Biochemist: Which surface of the target does this binder cover?

Structural biologist: Mostly a patch of strands and loops, with a helical lysine alongside, on a copper amine oxidase N-terminal domain-containing protein from Paenibacillus uliginis. The 77-residue minibinder lays two helices against it. All structures and binding outcomes here are computed predictions, and none has been measured.

Biochemist: The target sequence is MWGWGGNKRFALGVPRNSIDGIVYTPQRMQTPINVTINGELLTSSFPSIMSNSQITIPLKDTAKALRAELVITPSSSDTAKTLYTIKHNQTSASFRINQLQGEVNGKKVTLSSPPYITPGAIMIPVSLLKQMGLEVTWNSKLSELSISSK

The starting binder, our initial baseline, is QSKSEIYKNFLMNELKAFFEAALNEPDAENYMEQSYEFIMDQIDYVTKDEKLRKKLRKMVKKEFKKYLKEIRRMKSQ

Structure prediction before any mutation:
């Protein structure tokens, strides 16, 4: 069981990035949002989050909904250097945890916020999907994020 | 180093980092259990070799049980 009230980790409501030994500064209020991908509600054990006008979404479930491939390429000496790659159609994007620099099809891009790990999920900024060429639309009245692969 | 050793070290380092983080949590056991399931899921994205996946799952499970026992010992004080 997961979610607010059913999953104790989520009920604590605060992302943790202590995997690399760095503790986040005090967390700001986080607002769960609804996400649709190609017209279907994103189902995930981990909510997509709005915080400080930044949207992060759960990598694994997002990739599944897009029918994208996810690859993890470990580093031999340093977890922080592990490369995460998402491949959708002919576009390949890669990033590292806690790094603002990513790549899309070999070109450097700057992410709107660093990807992070919380127990149970890798959270990525929605800006990465926009940089991959997906259409991303926010409806503030409904607190809904729409992602379309076209 | 072999790919097998690289993947083992990656997963063990993550498990250790999650263990250390769990000690600062009010519900350390739940935190560690969620971290374990996360790491187990990652194995499928690290390698497609099913024999290696099975070996890695056994290693992660064994080490997880040691960390869970240690959490219980520390929190019973």
């Amino acid at each position: 069981m997961w979610g607010w009230g059913g999953n104790k980790r989520f009920a604590l409501g605060v992302p943790r990035n202590s995997i690399d030994g760095i503790v986040y500064t005090p967390q700001r209020m986080q607002t769960p949002i609804n996400v649709t991908i190609n017209g279907e509600l994103l189902t995930s054990s981990f909510p997509s989050i709005m915080s400080n006008s930044q949207i992060t979404i759960p990598l694994k479930d997002t990739a599944k909904a897009l029918r994208a491939e996810l690859v993890i390429t470990p580093s031999s000496s340093d977890t922080a250097k592990t490369l995460y790659t998402i491949k959708h159609n002919q576009t390949s994007a890669s990033f590292r945890i806690n790094q603002l620099q990513g790549e899309v099809n070999g070109k450097k891009v700057t992410l709107s916020s660093p990807p992070y790990i919380t127990p149970g999920a890798i959270m990525i900024p929605v800006s990465l999907l926009k940089q991959m060429g997906l259409e991303v639309t926010w409806n503030s009245k409904l607190s809904e994020l729409s992602i379309s692969s076209k | 180093q072999s790919k097998s050793e690289i993947y083992k070290n990656f997963l063990m380092n993550e498990l250790k980092a999650f263990f250390e983080a769990a000690l600062n949590e009010p519900d350390a056991e739940n935190y560690m259990e969620q971290s374990y399931e996360f790491i187990m899921d990652q194995i499928d994205y690290v390698t497609k070799d099913e024999k290696l996946r099975k070996k890695l799952r056994k290693m992660v499970k064994k080490e997880f049980k040691k960390y869970l026992k240690e959490i219980r010992r520390m929190k019973s004080q």

What happens with I6E and Y7R in the binder's first helix?

Structural biologist: Ile6 rests against target Pro74 and Ser76, and Tyr7 against Pro74. Computed binding falls sharply, so the baseline stays. The binder shifts, with both new residues still on Pro74 and Glu6 meeting target Ser75. Charged side chains probably make a poor cover for a nonpolar proline ring.

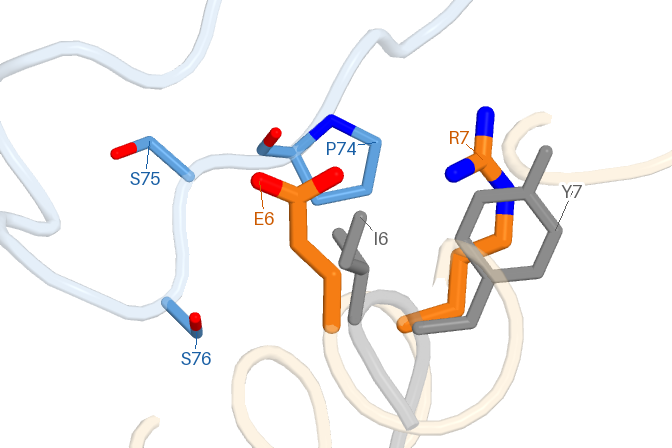
Mutations I6E and Y7R near target Pro74, Ser75 and Ser76, with old side chains gray, new ones orange and target residues blue. Only one of the repeated predictions is pictured each time, with dashes for its possible hydrogen bonds; the description keeps to bonds found in a majority of the models.

Biochemist: How about P26L with Y45V?

Structural biologist: Binder Pro26, in a loop, has no lasting target contact. Tyr45, in the second helix, lies against target Lys60, Leu70 and Ile72, with a backbone hydrogen bond to Ile72. This variant is expected to hurt badly and is dropped. It cannot be placed reliably on the target. Valine favors helices less than tyrosine and may disturb that backbone bond, though the loop mutation could also matter.

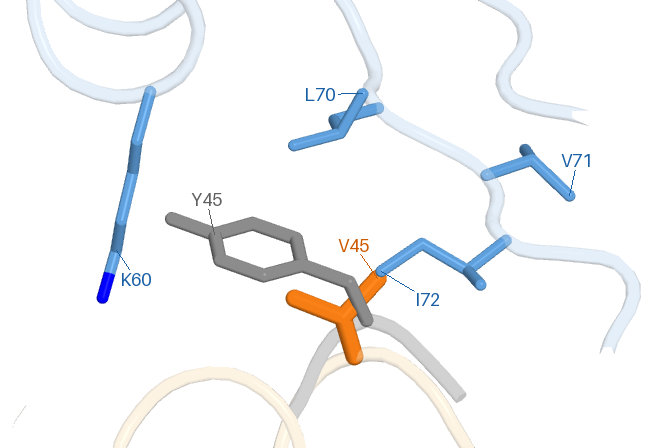
Y45V beside target Lys60, Leu70, Val71 and Ile72.

Biochemist: And E14K with F18Y?

Structural biologist: In the first helix, Glu14 grazes target Thr79, Tyr84 and Ile117, while Phe18 sits on target Ile19, Ile117 and Pro119. Computed binding goes far down, and neither is kept. Lys14 forms a salt bridge with target Asp20, but Tyr18 only skims its neighbors. The salt bridge may not repay the lost hydrophobic packing.

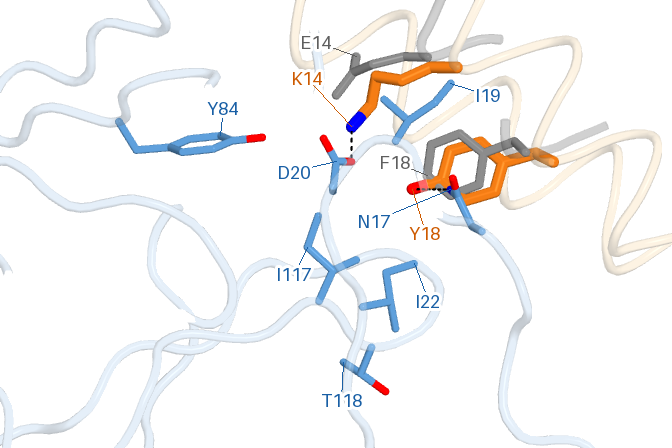
F18Y and E14K with target Ile19, Asp20, Tyr84 and Ile117.

Biochemist: What do E14Q and Y45D do?

Structural biologist: They replace the same lightly touching Glu14 and the tyrosine against target Lys60, Leu70 and Ile72. The pair is expected to help and becomes the baseline. In a shifted pose, Asp45 retains those contacts and the backbone bond, and adds a salt bridge to Lys60. Binder Asp41 gains a hydrogen bond to that lysine involving the backbone, while Gln14 stays peripheral. Charge pairing is a plausible reason, though the mutations aren't separated.

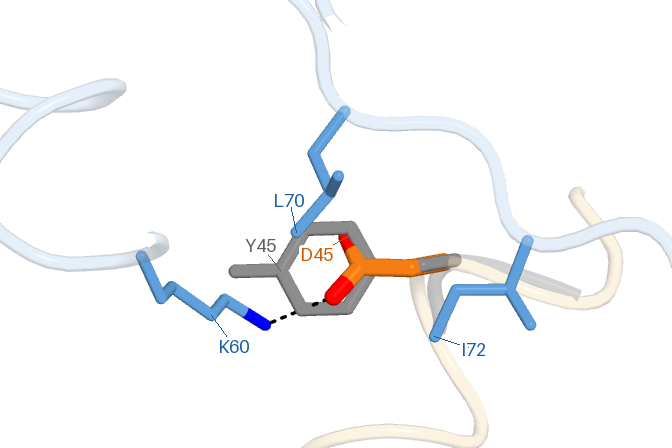
Y45D next to target Lys60, Leu70 and Ile72.

Biochemist: What about P26R and F38L?

Structural biologist: Pro26 has no steady partner, and Phe38, in the second helix, covers target Ile117, Gly120, Ala121 and Ile122. Computed binding goes up, and both mutations carry forward. Arg26 stays off the target, and Leu38 lets go of Ile122. As the binder moves, its Phe18 reaches target Thr118, its Gln34 makes a backbone hydrogen bond with target Gly120, and its Gln42 hydrogen-bonds to target Tyr84. The smaller hydrophobe may let the helix settle better.

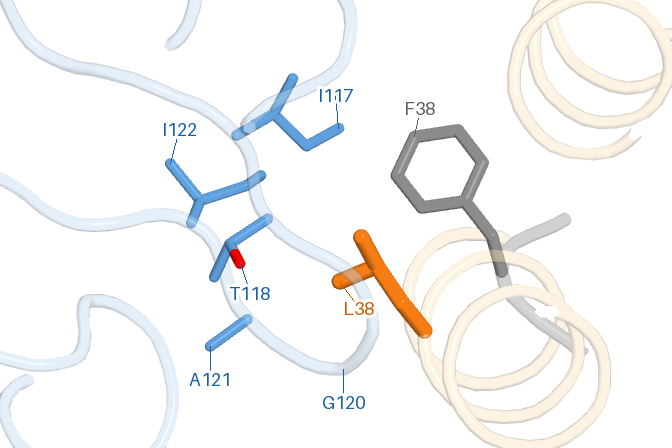
F38L among target Ile117, Thr118, Gly120, Ala121 and Ile122.

Biochemist: Suppose F18Y is paired with Y31I?

Structural biologist: Phe18 now lies across target Ile117, Thr118 and Pro119, and second-helix Tyr31 touches target Val14 and Pro119. That is expected to hurt greatly, so the baseline holds. Tyr18 retains only Ile117, and Ile31 only Pro119. The pose changes, parting binder Leu38 from Ile117 and binder Gln42 from target Tyr84. Both aromatics may be needed to enclose this loop.

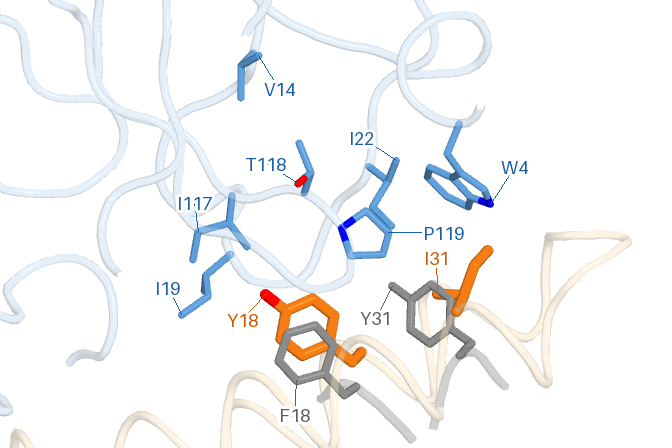
F18Y and Y31I around target Val14, Ile117, Thr118 and Pro119.

Biochemist: How do S2T, N9K, N13D and S35A fare together?

Structural biologist: Ser2 and Asn9 have no regular partners, first-helix Asn13 hydrogen-bonds to target Thr79, and second-helix Ser35 brushes target Pro119 and Gly120. Computed binding rises, making this the baseline. Lys9 and Asp13 both lean on Thr79, and Asp13 keeps the hydrogen bond. Thr2 and Ala35 make no new contacts, but binder Gln14 bonds to target Tyr84 and binder Leu38 reaches target Ile122. Fuller coverage of Thr79 and alanine's helix preference could both contribute.

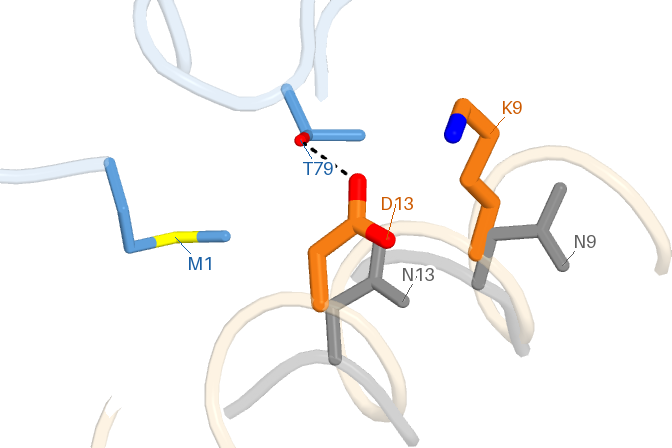
N13D and N9K near target Met1 and Thr79.

Biochemist: What of A17V and D41E?

Structural biologist: First-helix Ala17 just reaches target Trp4, and second-helix Asp41 holds target Lys60 through a salt bridge, a hydrogen bond and packing. Computed binding hardly moves, and the baseline stays. Val17 has no steady contact, Glu41 merely rests against Lys60, and binder Asp45 loses its packing there. Asp41's polar bonds therefore seem dispensable.

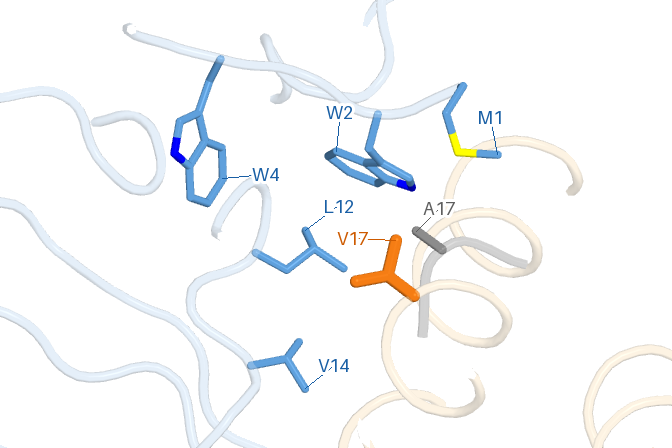
A17V with target Trp2, Trp4, Leu12 and Val14.

Biochemist: And E20L with A35M?

Structural biologist: Glu20, in the first helix, touches target Trp4, and Ala35 skims target Pro119 and Gly120. These are expected to make little difference and aren't kept. Leu20 leaves the target, while Met35 reaches target Ile117 and Pro119. The binder shifts, and its Lys9, Gln14 and Phe18 lose target Thr79, Tyr84 and Thr118 respectively, perhaps cancelling the gain.

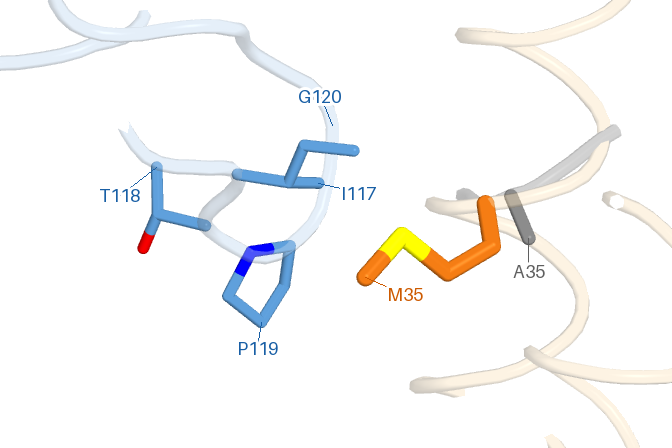
A35M beside target Ile117, Thr118, Pro119 and Gly120.

Biochemist: What about K9L, F10T, Q14D and A17G, all in the first helix?

Structural biologist: Lys9 touches target Thr79, and Phe10 spans target Ile72, Pro74 and Thr82. Gln14 bonds to target Tyr84, and Ala17 grazes target Trp4. Computed binding drops steeply, and the variant is set aside. No dependable docking emerges. Losing the Phe10 ring and putting glycine in a helix are both plausible causes.

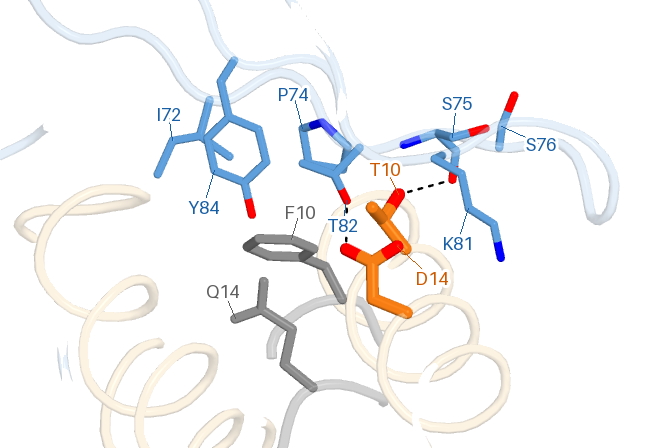
F10T and Q14D facing target Ile72, Pro74, Thr82 and Tyr84.

Biochemist: And I6K, D13Y, F18Y and L38A?

Structural biologist: Ile6 meets target Pro74 and Ser76, Asp13 bonds to target Thr79, and Phe18 and Leu38 share the target stretch from Ile117 to Ile122. The set is expected to hurt severely and is discarded. The binder's placement becomes uncertain. Several hydrophobic contacts are probably weakened at once, so no single mutation can be blamed.

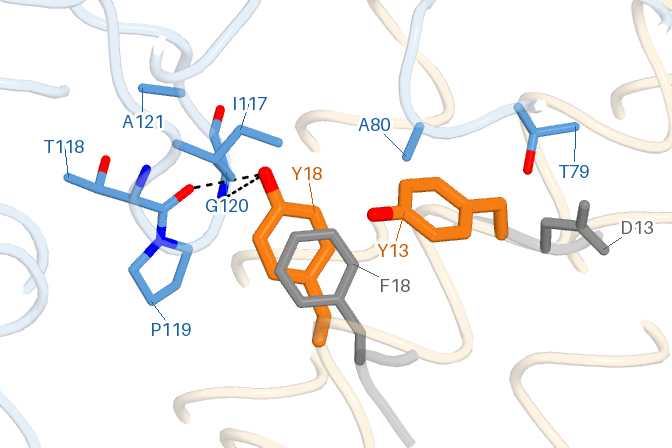
F18Y and D13Y near target Thr79, Ile117, Thr118 and Pro119.

Biochemist: What follows from A17L and Q34K?

Structural biologist: Ala17 is at the fringe of target Trp4, while second-helix Gln34 touches target Pro119 and bonds to Gly120. Computed binding stays about level, leaving the baseline in place. Leu17 finds target Leu12, and binder Asp41 loses its hydrogen bond to target Lys60. Lys34 keeps both of glutamine's interactions, presumably because a bond between backbones needs no particular side chain.

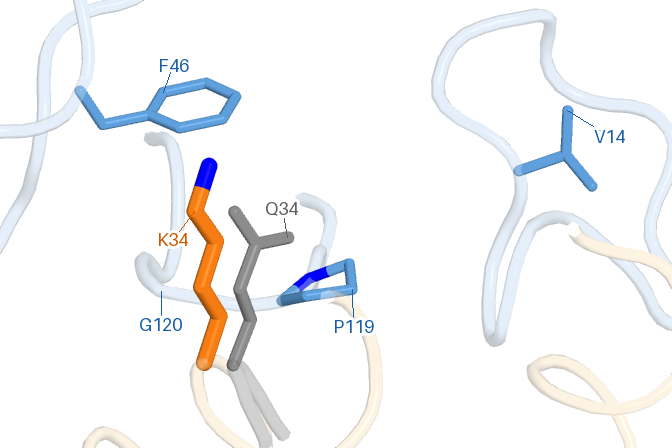
Q34K with target Val14, Phe46, Pro119 and Gly120.

Biochemist: How about F18M, N24S, Q34H and V46W?

Structural biologist: Phe18 and Gln34 hold the target's Pro119 loop, first-helix Asn24 brushes target Ser18, and second-helix Val46 sits against target Ile72 and Pro74. Computed binding goes down a long way, so none is retained. The prediction settles on no trustworthy arrangement. Tryptophan may crowd valine's space, and methionine lacks phenylalanine's flat face.

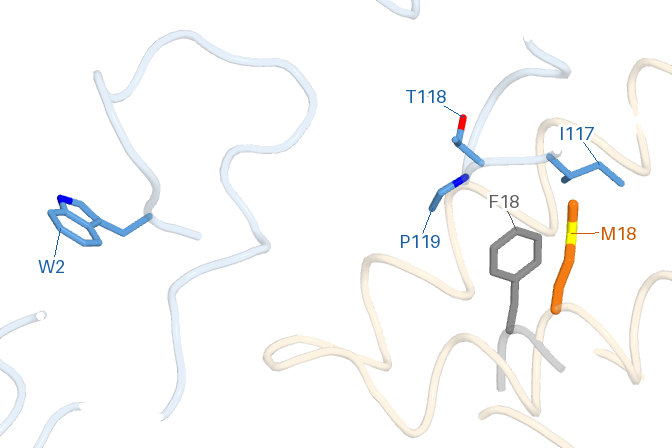
F18M near target Trp2, Ile117, Thr118 and Pro119.

Biochemist: And I6V with R26S?

Structural biologist: Ile6 lies on target Pro74 and Ser76, and Arg26 has no stable contact. The expected effect is negligible, and the baseline stands. Val6 keeps both partners and Ser26 gains none, although a shift separates binder Leu38 from target Ile122 and breaks binder Asp41's hydrogen bond to target Lys60. A smaller hydrophobe apparently suffices at position 6.

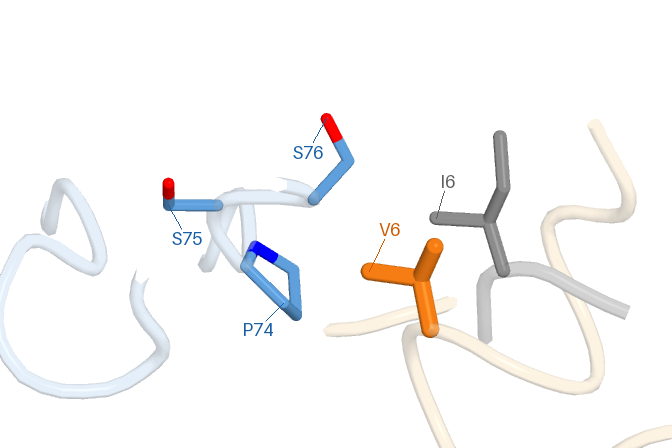
I6V against target Pro74, Ser75 and Ser76.

Biochemist: What do R26L and L38N do?

Structural biologist: Arg26 is free of the target, while Leu38 nestles among target Ile117, Gly120, Ala121 and Ile122. They are expected to hurt considerably and aren't adopted. Leu26 makes no steady contact. Asn38 leaves both isoleucines and hydrogen-bonds to the backbone of target Thr118 and Pro119. The shifted binder gains contacts through its Ala35 and Gln42, but its Gln14 and Gln34 lose their hydrogen bonds and its Asp41 its salt bridge. A polar amide probably suits this hydrophobic patch poorly.

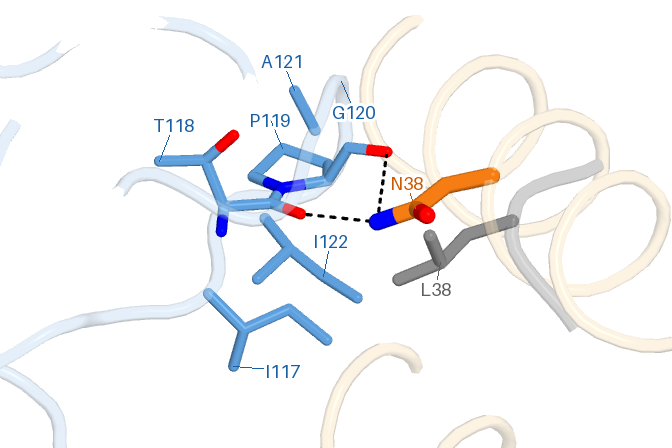
L38N among target Ile117, Thr118, Pro119, Gly120 and Ile122.

Biochemist: And Q14E with L38V?

Structural biologist: Gln14 bonds to target Tyr84, and Leu38 occupies that same patch. Computed binding is essentially unchanged, as is the baseline. Glu14 preserves the bond, and Val38 keeps everything except target Ile122, which binder Gln42 picks up. In the shifted pose, binder Lys9 leaves target Thr79 and binder Asp41 loses its salt bridge. Valine seems to supply enough nonpolar surface.

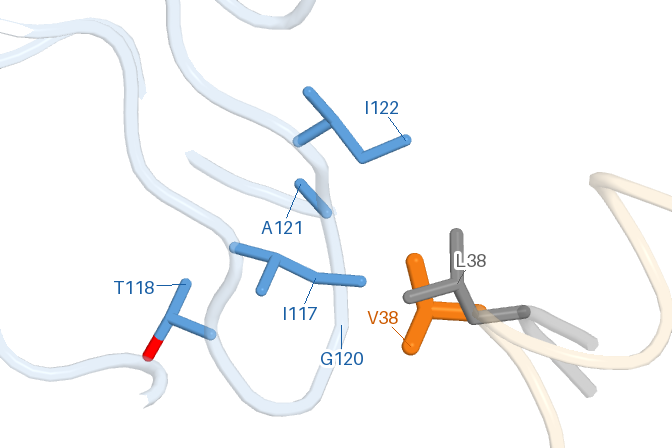
L38V beside target Ile117, Gly120, Ala121 and Ile122.

Biochemist: What about A21V and N24H?

Structural biologist: Late in the first helix, Ala21 touches target Trp4 and Asn24 grazes target Ser18. They are expected neither to help nor to hurt, and aren't carried forward. The binder moves, Val21 meets target Lys8, and His24 has no steady partner. This edge of the interface appears tolerant.

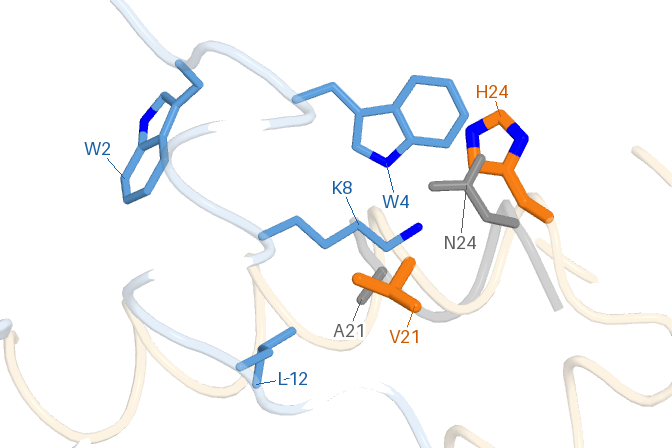
A21V and N24H near target Trp2, Trp4, Lys8 and Leu12.

Biochemist: Which design comes out best overall?

Structural biologist: The one carrying S2T, N9K, N13D, E14Q, P26R, S35A, F38L and Y45D. Its computed binding is far above the starting binder's, and its interface is confidently predicted.

Its sequence is QTKSEIYKKFLMDQLKAFFEAALNERDAENYMEQAYELIMDQIDDVTKDEKLRKKLRKMVKKEFKKYLKEIRRMKSQ

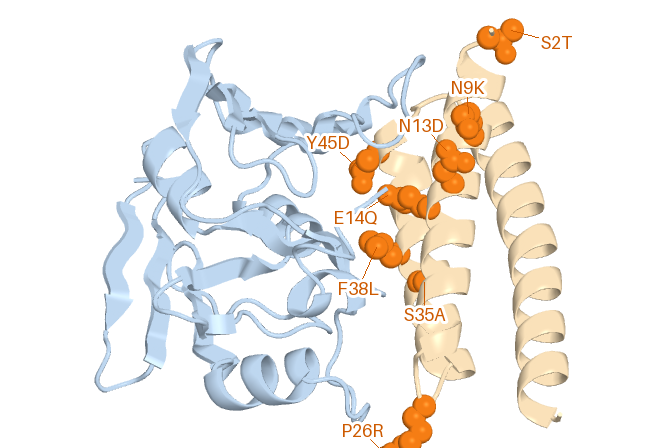
The whole final complex, with the target pale blue, the binder pale orange and side chains that differ from the start as orange spheres.

Biochemist: So what does this target want from a binder?

Structural biologist: The predictions favor two hydrophobic anchors. Binder Ile6 or Val6, Tyr7, Phe10 and Val46 cover the area around target Ile72 and Pro74. Binder Phe18, Tyr31 and leucine or valine at 38 grip the target from Ile117 to Ile122. Around these, they favor binder Asp45 by target Lys60, binder Lys9 and Asp13 at target Thr79, and glutamine or glutamate at 14 for target Tyr84. Backbone bonds from binder positions 34 and 45 to target Gly120 and Ile72 complete the fit.

Since mutations always come in groups, the cautions are inferences. The predictions argue against charges at binder positions 6 and 7, replacing Phe10 or Phe18, alanine or asparagine at 38, valine at 45 and tryptophan at 46. Extra bulk at 17, 21 or 35 brings no predicted gain.